The target was the bacterial small ribosomal subunit protein uS19.

Target sequence: MARSLKKPPFVGRDVYRKLKSVLDRDSSTTGRNGFDTKSRATTILPEMIGLTIGIHNGMSFVQVFITEEMVGDKLGMYAPTRKFVKHAGDRKS

Starting nanobody (the binder), numbered sequentially along the chain: EVQLVESGGGLVQAGGSLRLSCVASGITLRGNILAWYRQPPGNERDWVATILKSKTWYADSVKGRFTVSRDNAKNTLYLQMNSLEPEDTATYYCWDREDRIWGQGTLVTVSS

All structures and outcomes described here came from computation, and no affinity was measured.

## Variant 1

The binder mutations p.Ile33Leu in CDR1 and p.Thr50Ile in CDR2 were together predicted to be damaging. In the starting design, which served as the template, Ile33 lay against target Tyr16 and Lys20, and Thr50 hydrogen-bonded to target Glu47. The variant could not be placed reliably on the target. Altered shape at position 33 or the missing hydroxyl at position 50 may have been responsible, and the template was kept.

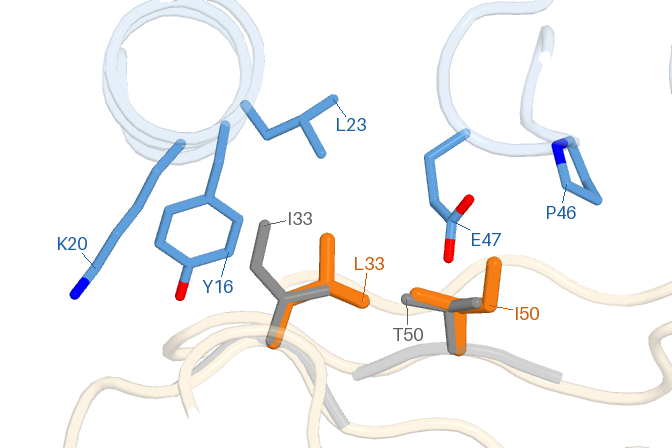
p.Ile33Leu and p.Thr50Ile overlaid on the template's pose near target Tyr16, Lys20 and Glu47, with old side chains in gray, new ones in orange and target residues in blue. Each close-up shows one of several predicted models, with close polar atoms joined by dashes; only those that persist from model to model count as bonds in the text.

## Variant 2

The CDR3 mutation p.Arg100Gln was predicted to be tolerated, with little change. Glutamine preserved the arginine's hydrogen bond to the backbone of target Val11, suggesting that this contact needed a polar group but no charge. Binder Ile33 also gained a backbone hydrogen bond to target Tyr16 and contact with Leu19, without evident benefit. The mutation was not adopted.

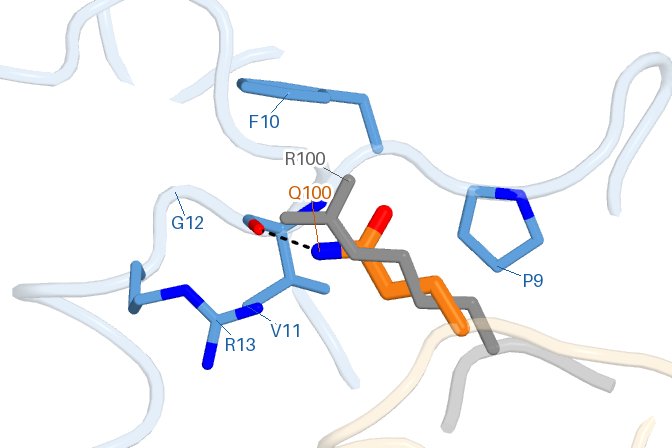
p.Arg100Gln beside target Pro9, Phe10 and Val11.

## Variant 3

With p.Ile33Val alone, the nanobody was a poorer predicted binder than the template. No dependable binding arrangement emerged. Valine retains isoleucine's branching but is one carbon shorter, so it probably filled the space against target Tyr16 and Lys20 less completely. Ile33 was retained.

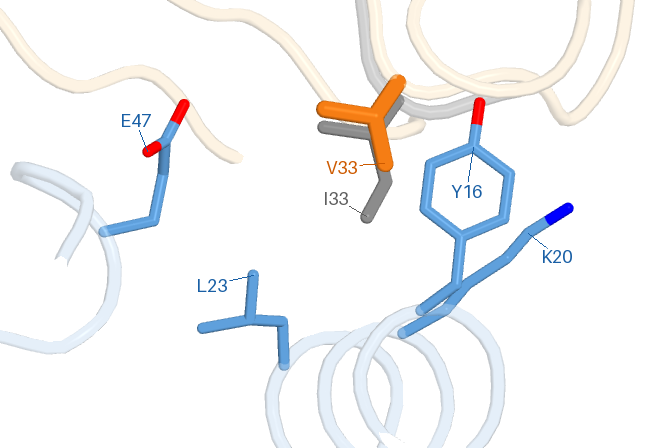
p.Ile33Val near target Tyr16, Lys20 and Leu23.

## Variant 4

Combining p.Ile33Val with p.Arg100Asn had a negative predicted effect. The complex was again too uncertain to show what became of the original contacts with target Tyr16, Lys20 and Val11. Because the valine had been enough to cause this in variant 3, the asparagine could not be judged. Neither mutation was kept.

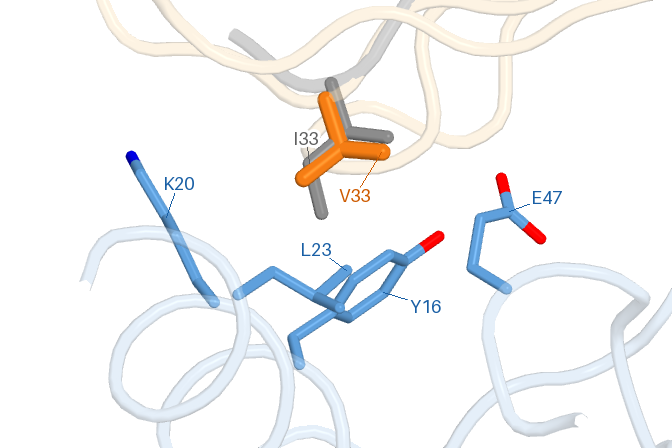
p.Ile33Val in variant 4, with target Tyr16, Lys20 and Leu23.

## Variant 5

The pair p.Gly31Leu (CDR1) and p.Thr50Asp was expected to reduce affinity. In the template, the backbone of binder Gly31 hydrogen-bonded to target Lys20, whereas the variant had no well-defined placement. Aspartate would put a negative charge beside target Glu47, the threonine's former partner. Repulsion was therefore plausible, although the leucine may also have contributed. The template was unchanged.

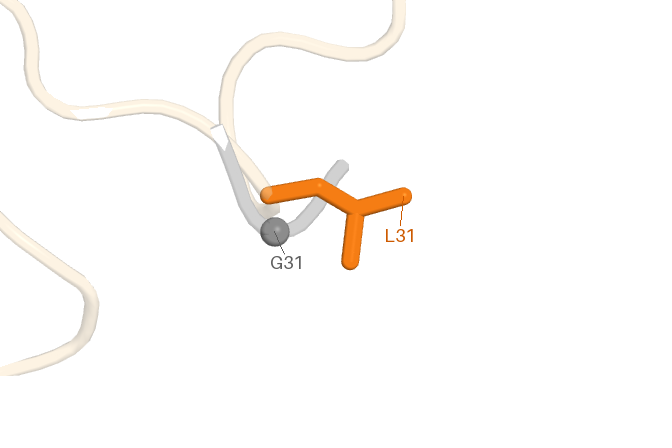
p.Gly31Leu, with no target residue near enough to be drawn.

## Variant 6

The nanobody carrying p.Ala35Leu in CDR1 was predicted to bind worse. The small alanine had only grazed target Glu47, and with leucine no credible complex was obtained. The larger, nonpolar side chain may have crowded that carboxylate or neighbouring binder residues. Alanine stayed in the template.

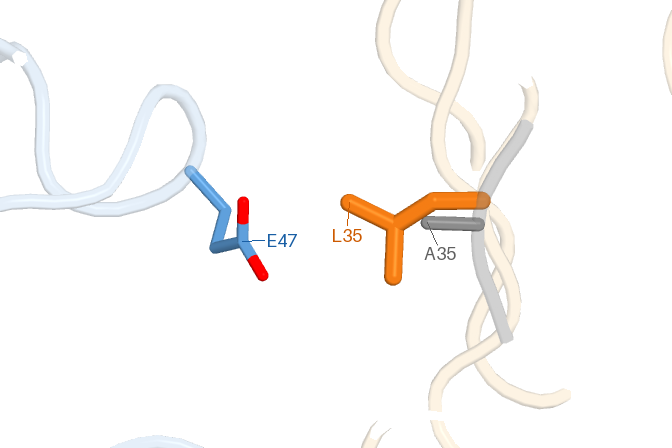
p.Ala35Leu next to target Glu47.

## Variant 7

Together, the CDR2 mutations p.Lys53Trp and p.Lys55Trp had a roughly neutral predicted effect. Binder Lys53 had formed a salt bridge with target Asp24, and Lys55 had hydrogen-bonded to the backbone of target Leu23 and Arg25.

The variant bound in a different modelled orientation, with Trp53 against target Tyr16, Leu19, Lys20, Leu23 and Glu47, and Trp55 against Pro46. Broad aromatic contact apparently offset the lost polar interactions but offered nothing more, and the lysines were kept.

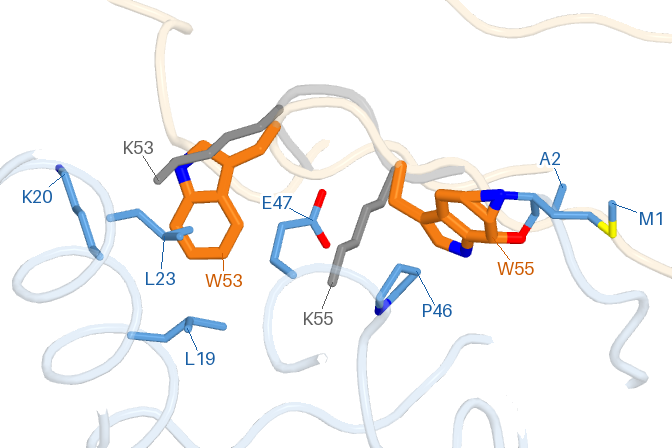
p.Lys53Trp and p.Lys55Trp near target Leu19, Lys20, Leu23, Pro46 and Glu47, with the old binder overlaid on the new pose.

## Variant 8

The combination of p.Leu52Tyr (CDR2) and p.Arg97Lys (CDR3) was predicted to be advantageous. Like leucine, Tyr52 rested on the helical target residues Lys20, Leu23 and Asp24, but it added a hydrogen bond to Asp24. Lys97 stayed against target Tyr16 while losing the arginine's contact with Leu45 and salt bridge to Glu47.

Elsewhere, binder Glu98 moved against target Lys20, and binder Thr50 and Lys53 fitted less closely against target Glu47 and Asp24, respectively. The tyrosine seemed the likelier source of the gain, but this variant did not isolate it. Both mutations entered the template.

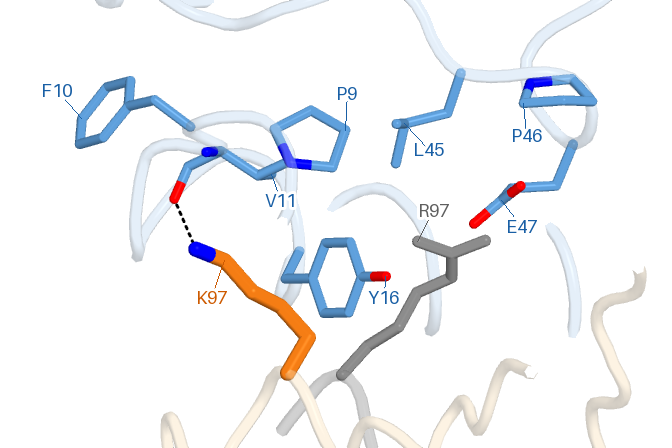
p.Arg97Lys among target Tyr16, Leu45 and Glu47.

## Variant 9

Introducing p.Ile33Phe and p.Tyr52Lys gave a much poorer predicted binder. No trustworthy complex was found. Phenylalanine may have been too bulky for the space that Ile33 occupied between target Tyr16, Leu19 and Lys20. Lysine at position 52 removed the aromatic ring and brought a positive charge close to target Lys20. These effects could not be separated, and both mutations were discarded.

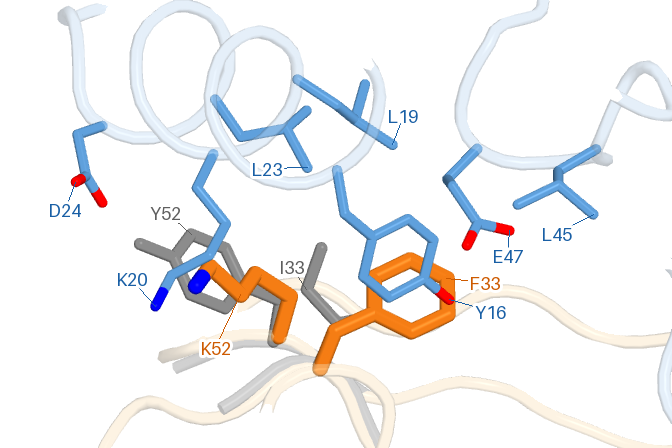
p.Ile33Phe and p.Tyr52Lys overlaid on the template's pose, beside target Tyr16, Leu19, Lys20, Leu23 and Asp24.

## Variant 10

The mutation p.Lys55Arg was predicted to be tolerated, without a clear gain. Arginine made the same hydrogen bond to the backbone of target Leu23, consistent with either long, basic side chain serving as the donor. Binder Glu98 lost its close fit against target Lys20 at no apparent cost. The template kept Lys55.

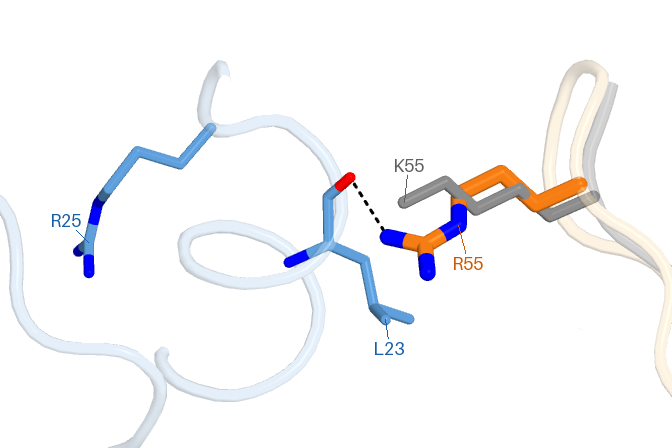
p.Lys55Arg beside target Leu23 and Arg25.

## Variant 11

On its own, p.Tyr52Glu was predicted to be severely damaging. The binder's position on the target became uncertain. Glutamate lacks the ring that had covered target Lys20 and Leu23, and it would present a carboxylate to Asp24 in place of a hydrogen-bond donor. Lost packing and charge repulsion probably both contributed, and Tyr52 was retained.

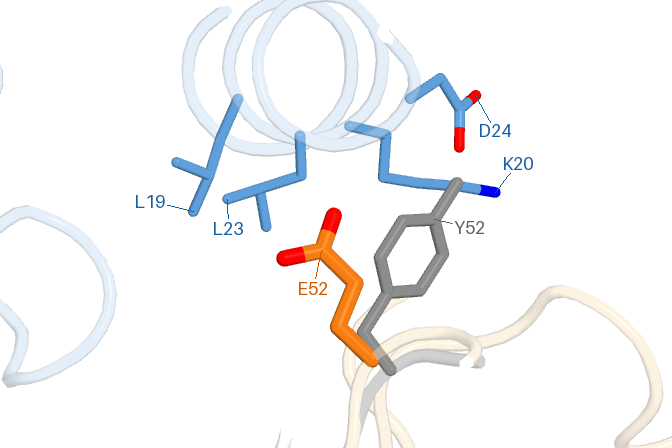
p.Tyr52Glu overlaid on the template's pose, near target Lys20, Leu23 and Asp24.

## Variant 12

A variant with p.Tyr52Trp and p.Lys53Thr was predicted to bind worse. Trp52 preserved the tyrosine's packing and its hydrogen bond to target Asp24, and also bonded to the backbone of target Lys20. Thr53, however, scarcely reached Asp24, so the salt bridge disappeared.

Binder Ile33 and Thr50 gained hydrogen bonds to target Tyr16 and Glu47, respectively, while binder Glu98 loosened against target Lys20. The missing salt bridge may have outweighed the additions, but a cost from the larger ring could not be excluded. Neither mutation was adopted.

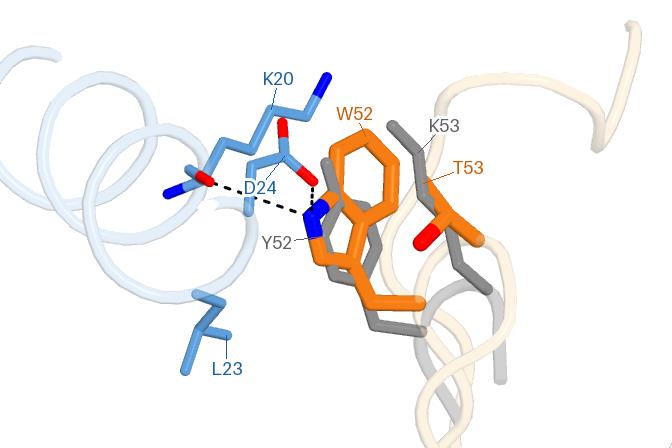
p.Tyr52Trp and p.Lys53Thr against target Lys20, Leu23 and Asp24.

## Variant 13

Jointly, p.Gly31Asp and the CDR3 mutation p.Glu98Leu were expected to enhance affinity. Asp31 maintained the backbone hydrogen bond to target Lys20, so glycine was not required for it. Leu98 gave up the glutamate's salt bridge to Lys20 but remained against target Tyr16, which gained hydrogen bonds from binder Asn32 and the Ile33 backbone.

A nonpolar neighbour may have suited the tyrosine ring, and Asp31 may have preserved some negative charge near Lys20. Neither mutation could be credited alone, and both were carried forward.

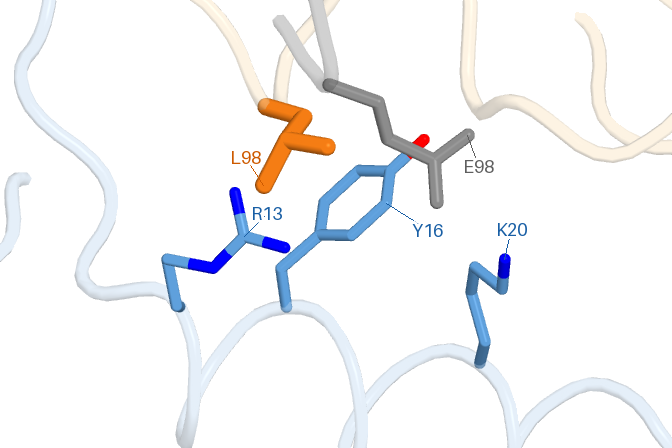
p.Glu98Leu beside target Arg13, Tyr16 and Lys20.

## Variant 14

The reversion p.Lys97Arg had a positive predicted effect. In the current template, Lys97 already touched target Tyr16 and Leu45 and formed a salt bridge with Glu47, and arginine did the same. Binder Thr50 regained its hydrogen bond and close contact with Glu47, while binder Asn32 lost its bond to Tyr16.

The flat guanidinium group may have held Glu47 in a more favourable position. The result also supported the tyrosine as the helpful mutation in variant 8. This variant became the template.

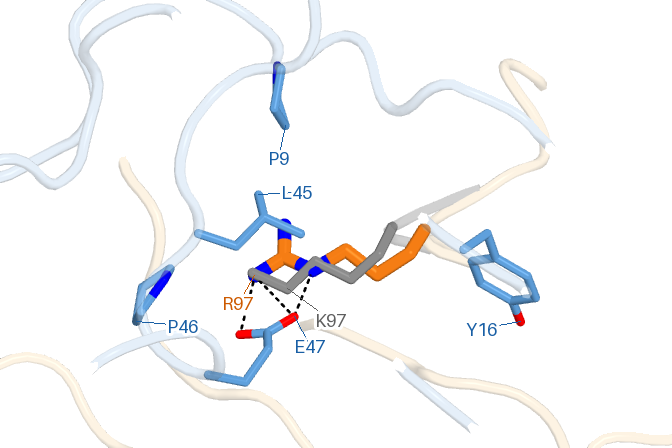
p.Lys97Arg among target Tyr16, Leu45 and Glu47.

## Variant 15

In CDR3, p.Asp96Leu left predicted binding about the same. The aspartate had hydrogen-bonded to target Tyr16, which leucine only brushed. Binder Asn32 formed a hydrogen bond to that tyrosine instead, possibly compensating for the loss. The template retained Asp96.

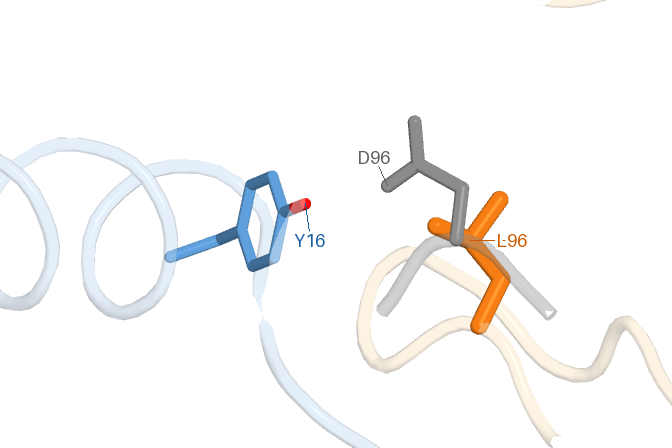
p.Asp96Leu near target Tyr16.

## Variant 16

Restoring the original residue with p.Tyr52Leu was expected to reduce affinity sharply. Leucine still lay against target Lys20, Leu23 and Asp24, but could not hydrogen-bond to Asp24. Closer contact between binder Lys53 and that aspartate did not compensate. This single mutation isolated the value of tyrosine, which probably came from pairing a broad ring with a hydroxyl. Tyr52 was kept.

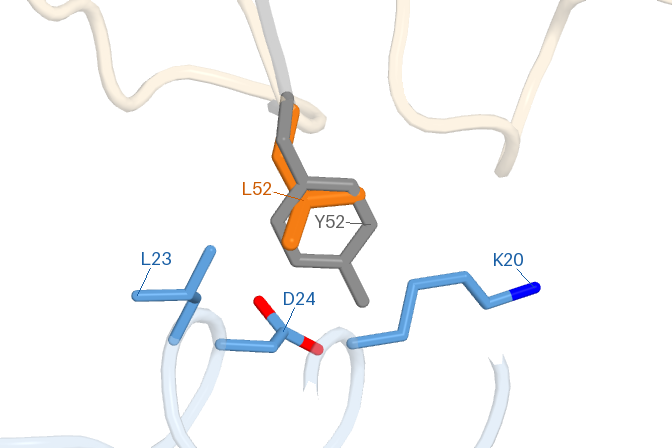
p.Tyr52Leu against target Lys20, Leu23 and Asp24.

## Variant 17

With p.Tyr52Arg and p.Leu98Val, the nanobody was predicted to bind far worse. It had no convincing placement on the target. Arginine could in principle pair with target Asp24, but it lacks the aromatic ring and would sit near the like-charged target Lys20. The shorter valine may also have weakened the contact that Leu98 made with target Arg13 and Tyr16. Their contributions were unresolved, and the template stood.

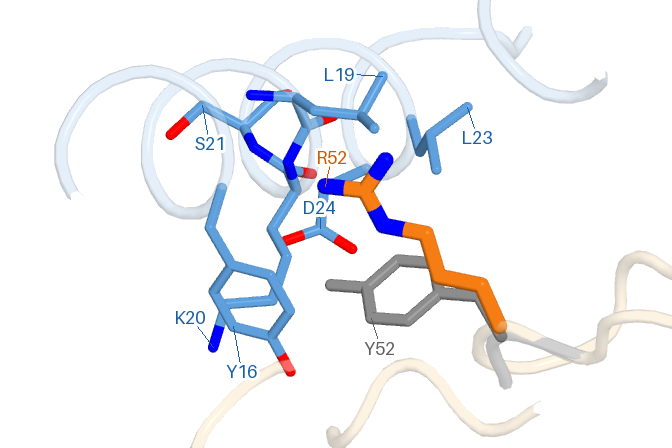
p.Tyr52Arg overlaid on the template's pose, beside target Lys20, Leu23 and Asp24.

## Variant 18

The CDR3 mutation p.Trp95Val was predicted to be advantageous. Tryptophan had leaned on Pro9 in a target loop, whereas valine made only marginal contact with target Pro8. Binder Arg100, meanwhile, gained hydrogen bonds to the backbone of both prolines. Removing the bulky indole may have let this loop settle against other binder residues. The mutation joined the template.

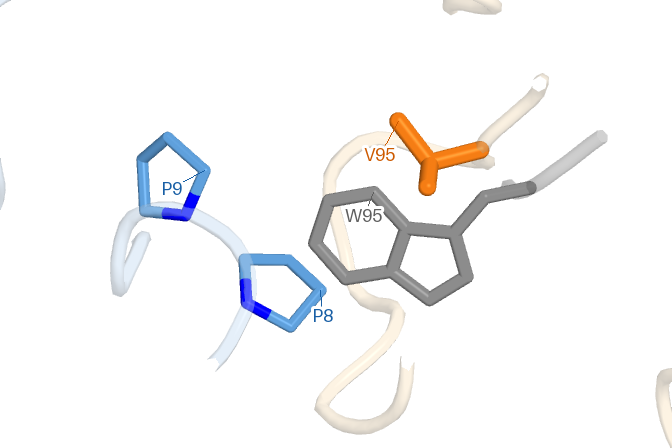
p.Trp95Val beside target Pro8 and Pro9.

## Variant 19

The CDR1 mutation p.Asn32Ala was predicted to be tolerated, leaving the outcome essentially unchanged. Asn32 hydrogen-bonded to target Tyr16 in the template, while alanine hardly reached it. That bond appeared dispensable, perhaps because Tyr16 had other partners in the binder. The mutation was not adopted.

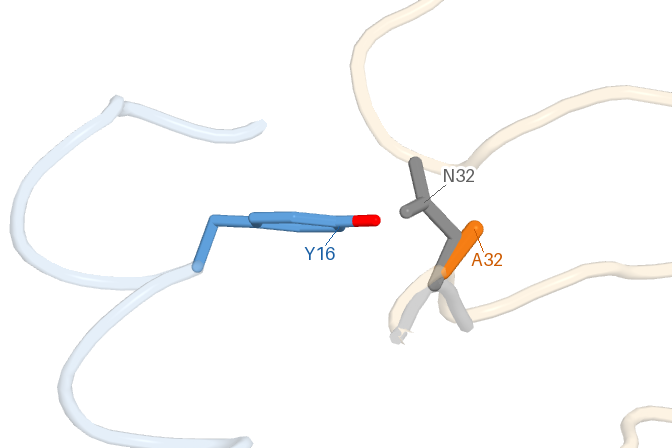
p.Asn32Ala near target Tyr16.

## Final design

Variant 18 was the best design overall. It differed from the starting nanobody by p.Gly31Asp, p.Leu52Tyr, p.Trp95Val and p.Glu98Leu. It was a far better predicted binder than the starting design, and its interface was modelled with confidence.

Final sequence: EVQLVESGGGLVQAGGSLRLSCVASGITLRDNILAWYRQPPGNERDWVATIYKSKTWYADSVKGRFTVSRDNAKNTLYLQMNSLEPEDTATYYCVDRLDRIWGQGTLVTVSS

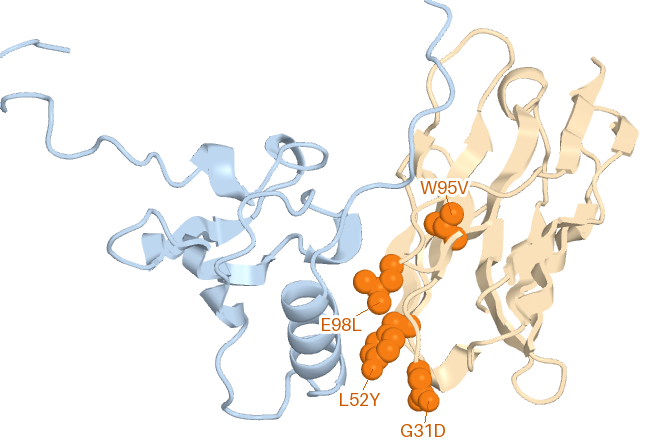
The whole final complex, with the target in pale blue, the binder in pale orange and side chains that differ from the start as orange spheres.

## What the predictions favoured

The interface centred on the target helix bearing Tyr16, Leu19, Lys20, Leu23 and Asp24. Against its Asp24 end, the predictions favoured tyrosine at binder position 52, combining aromatic packing with a hydrogen-bond donor. Binder Lys53 supplied a neighbouring salt bridge, and either lysine or arginine at position 55 reached the target backbone. Near target Tyr16, they favoured isoleucine at binder position 33, along with Asp31 and Leu98 as a pair. The hydrogen bonds from binder positions 32 and 96 were individually dispensable.

Target Leu45 and Glu47 were best matched by arginine at binder position 97, with Thr50 hydrogen-bonding to Glu47 and Trp47 lying against target Pro46. At the target's Lys6 to Phe10 loop, the predictions favoured valine over tryptophan at binder position 95, with binder Tyr37, Arg100 and Trp102 providing the contacts.

The clearest binder changes to avoid were leucine or glutamate at position 52, valine at position 33 and leucine at position 35. Basic residues at position 52, other replacements of Ile33, nonpolar or acidic replacements of Thr50, and threonine at position 53 also appeared in poorer predicted binders, although only alongside other mutations.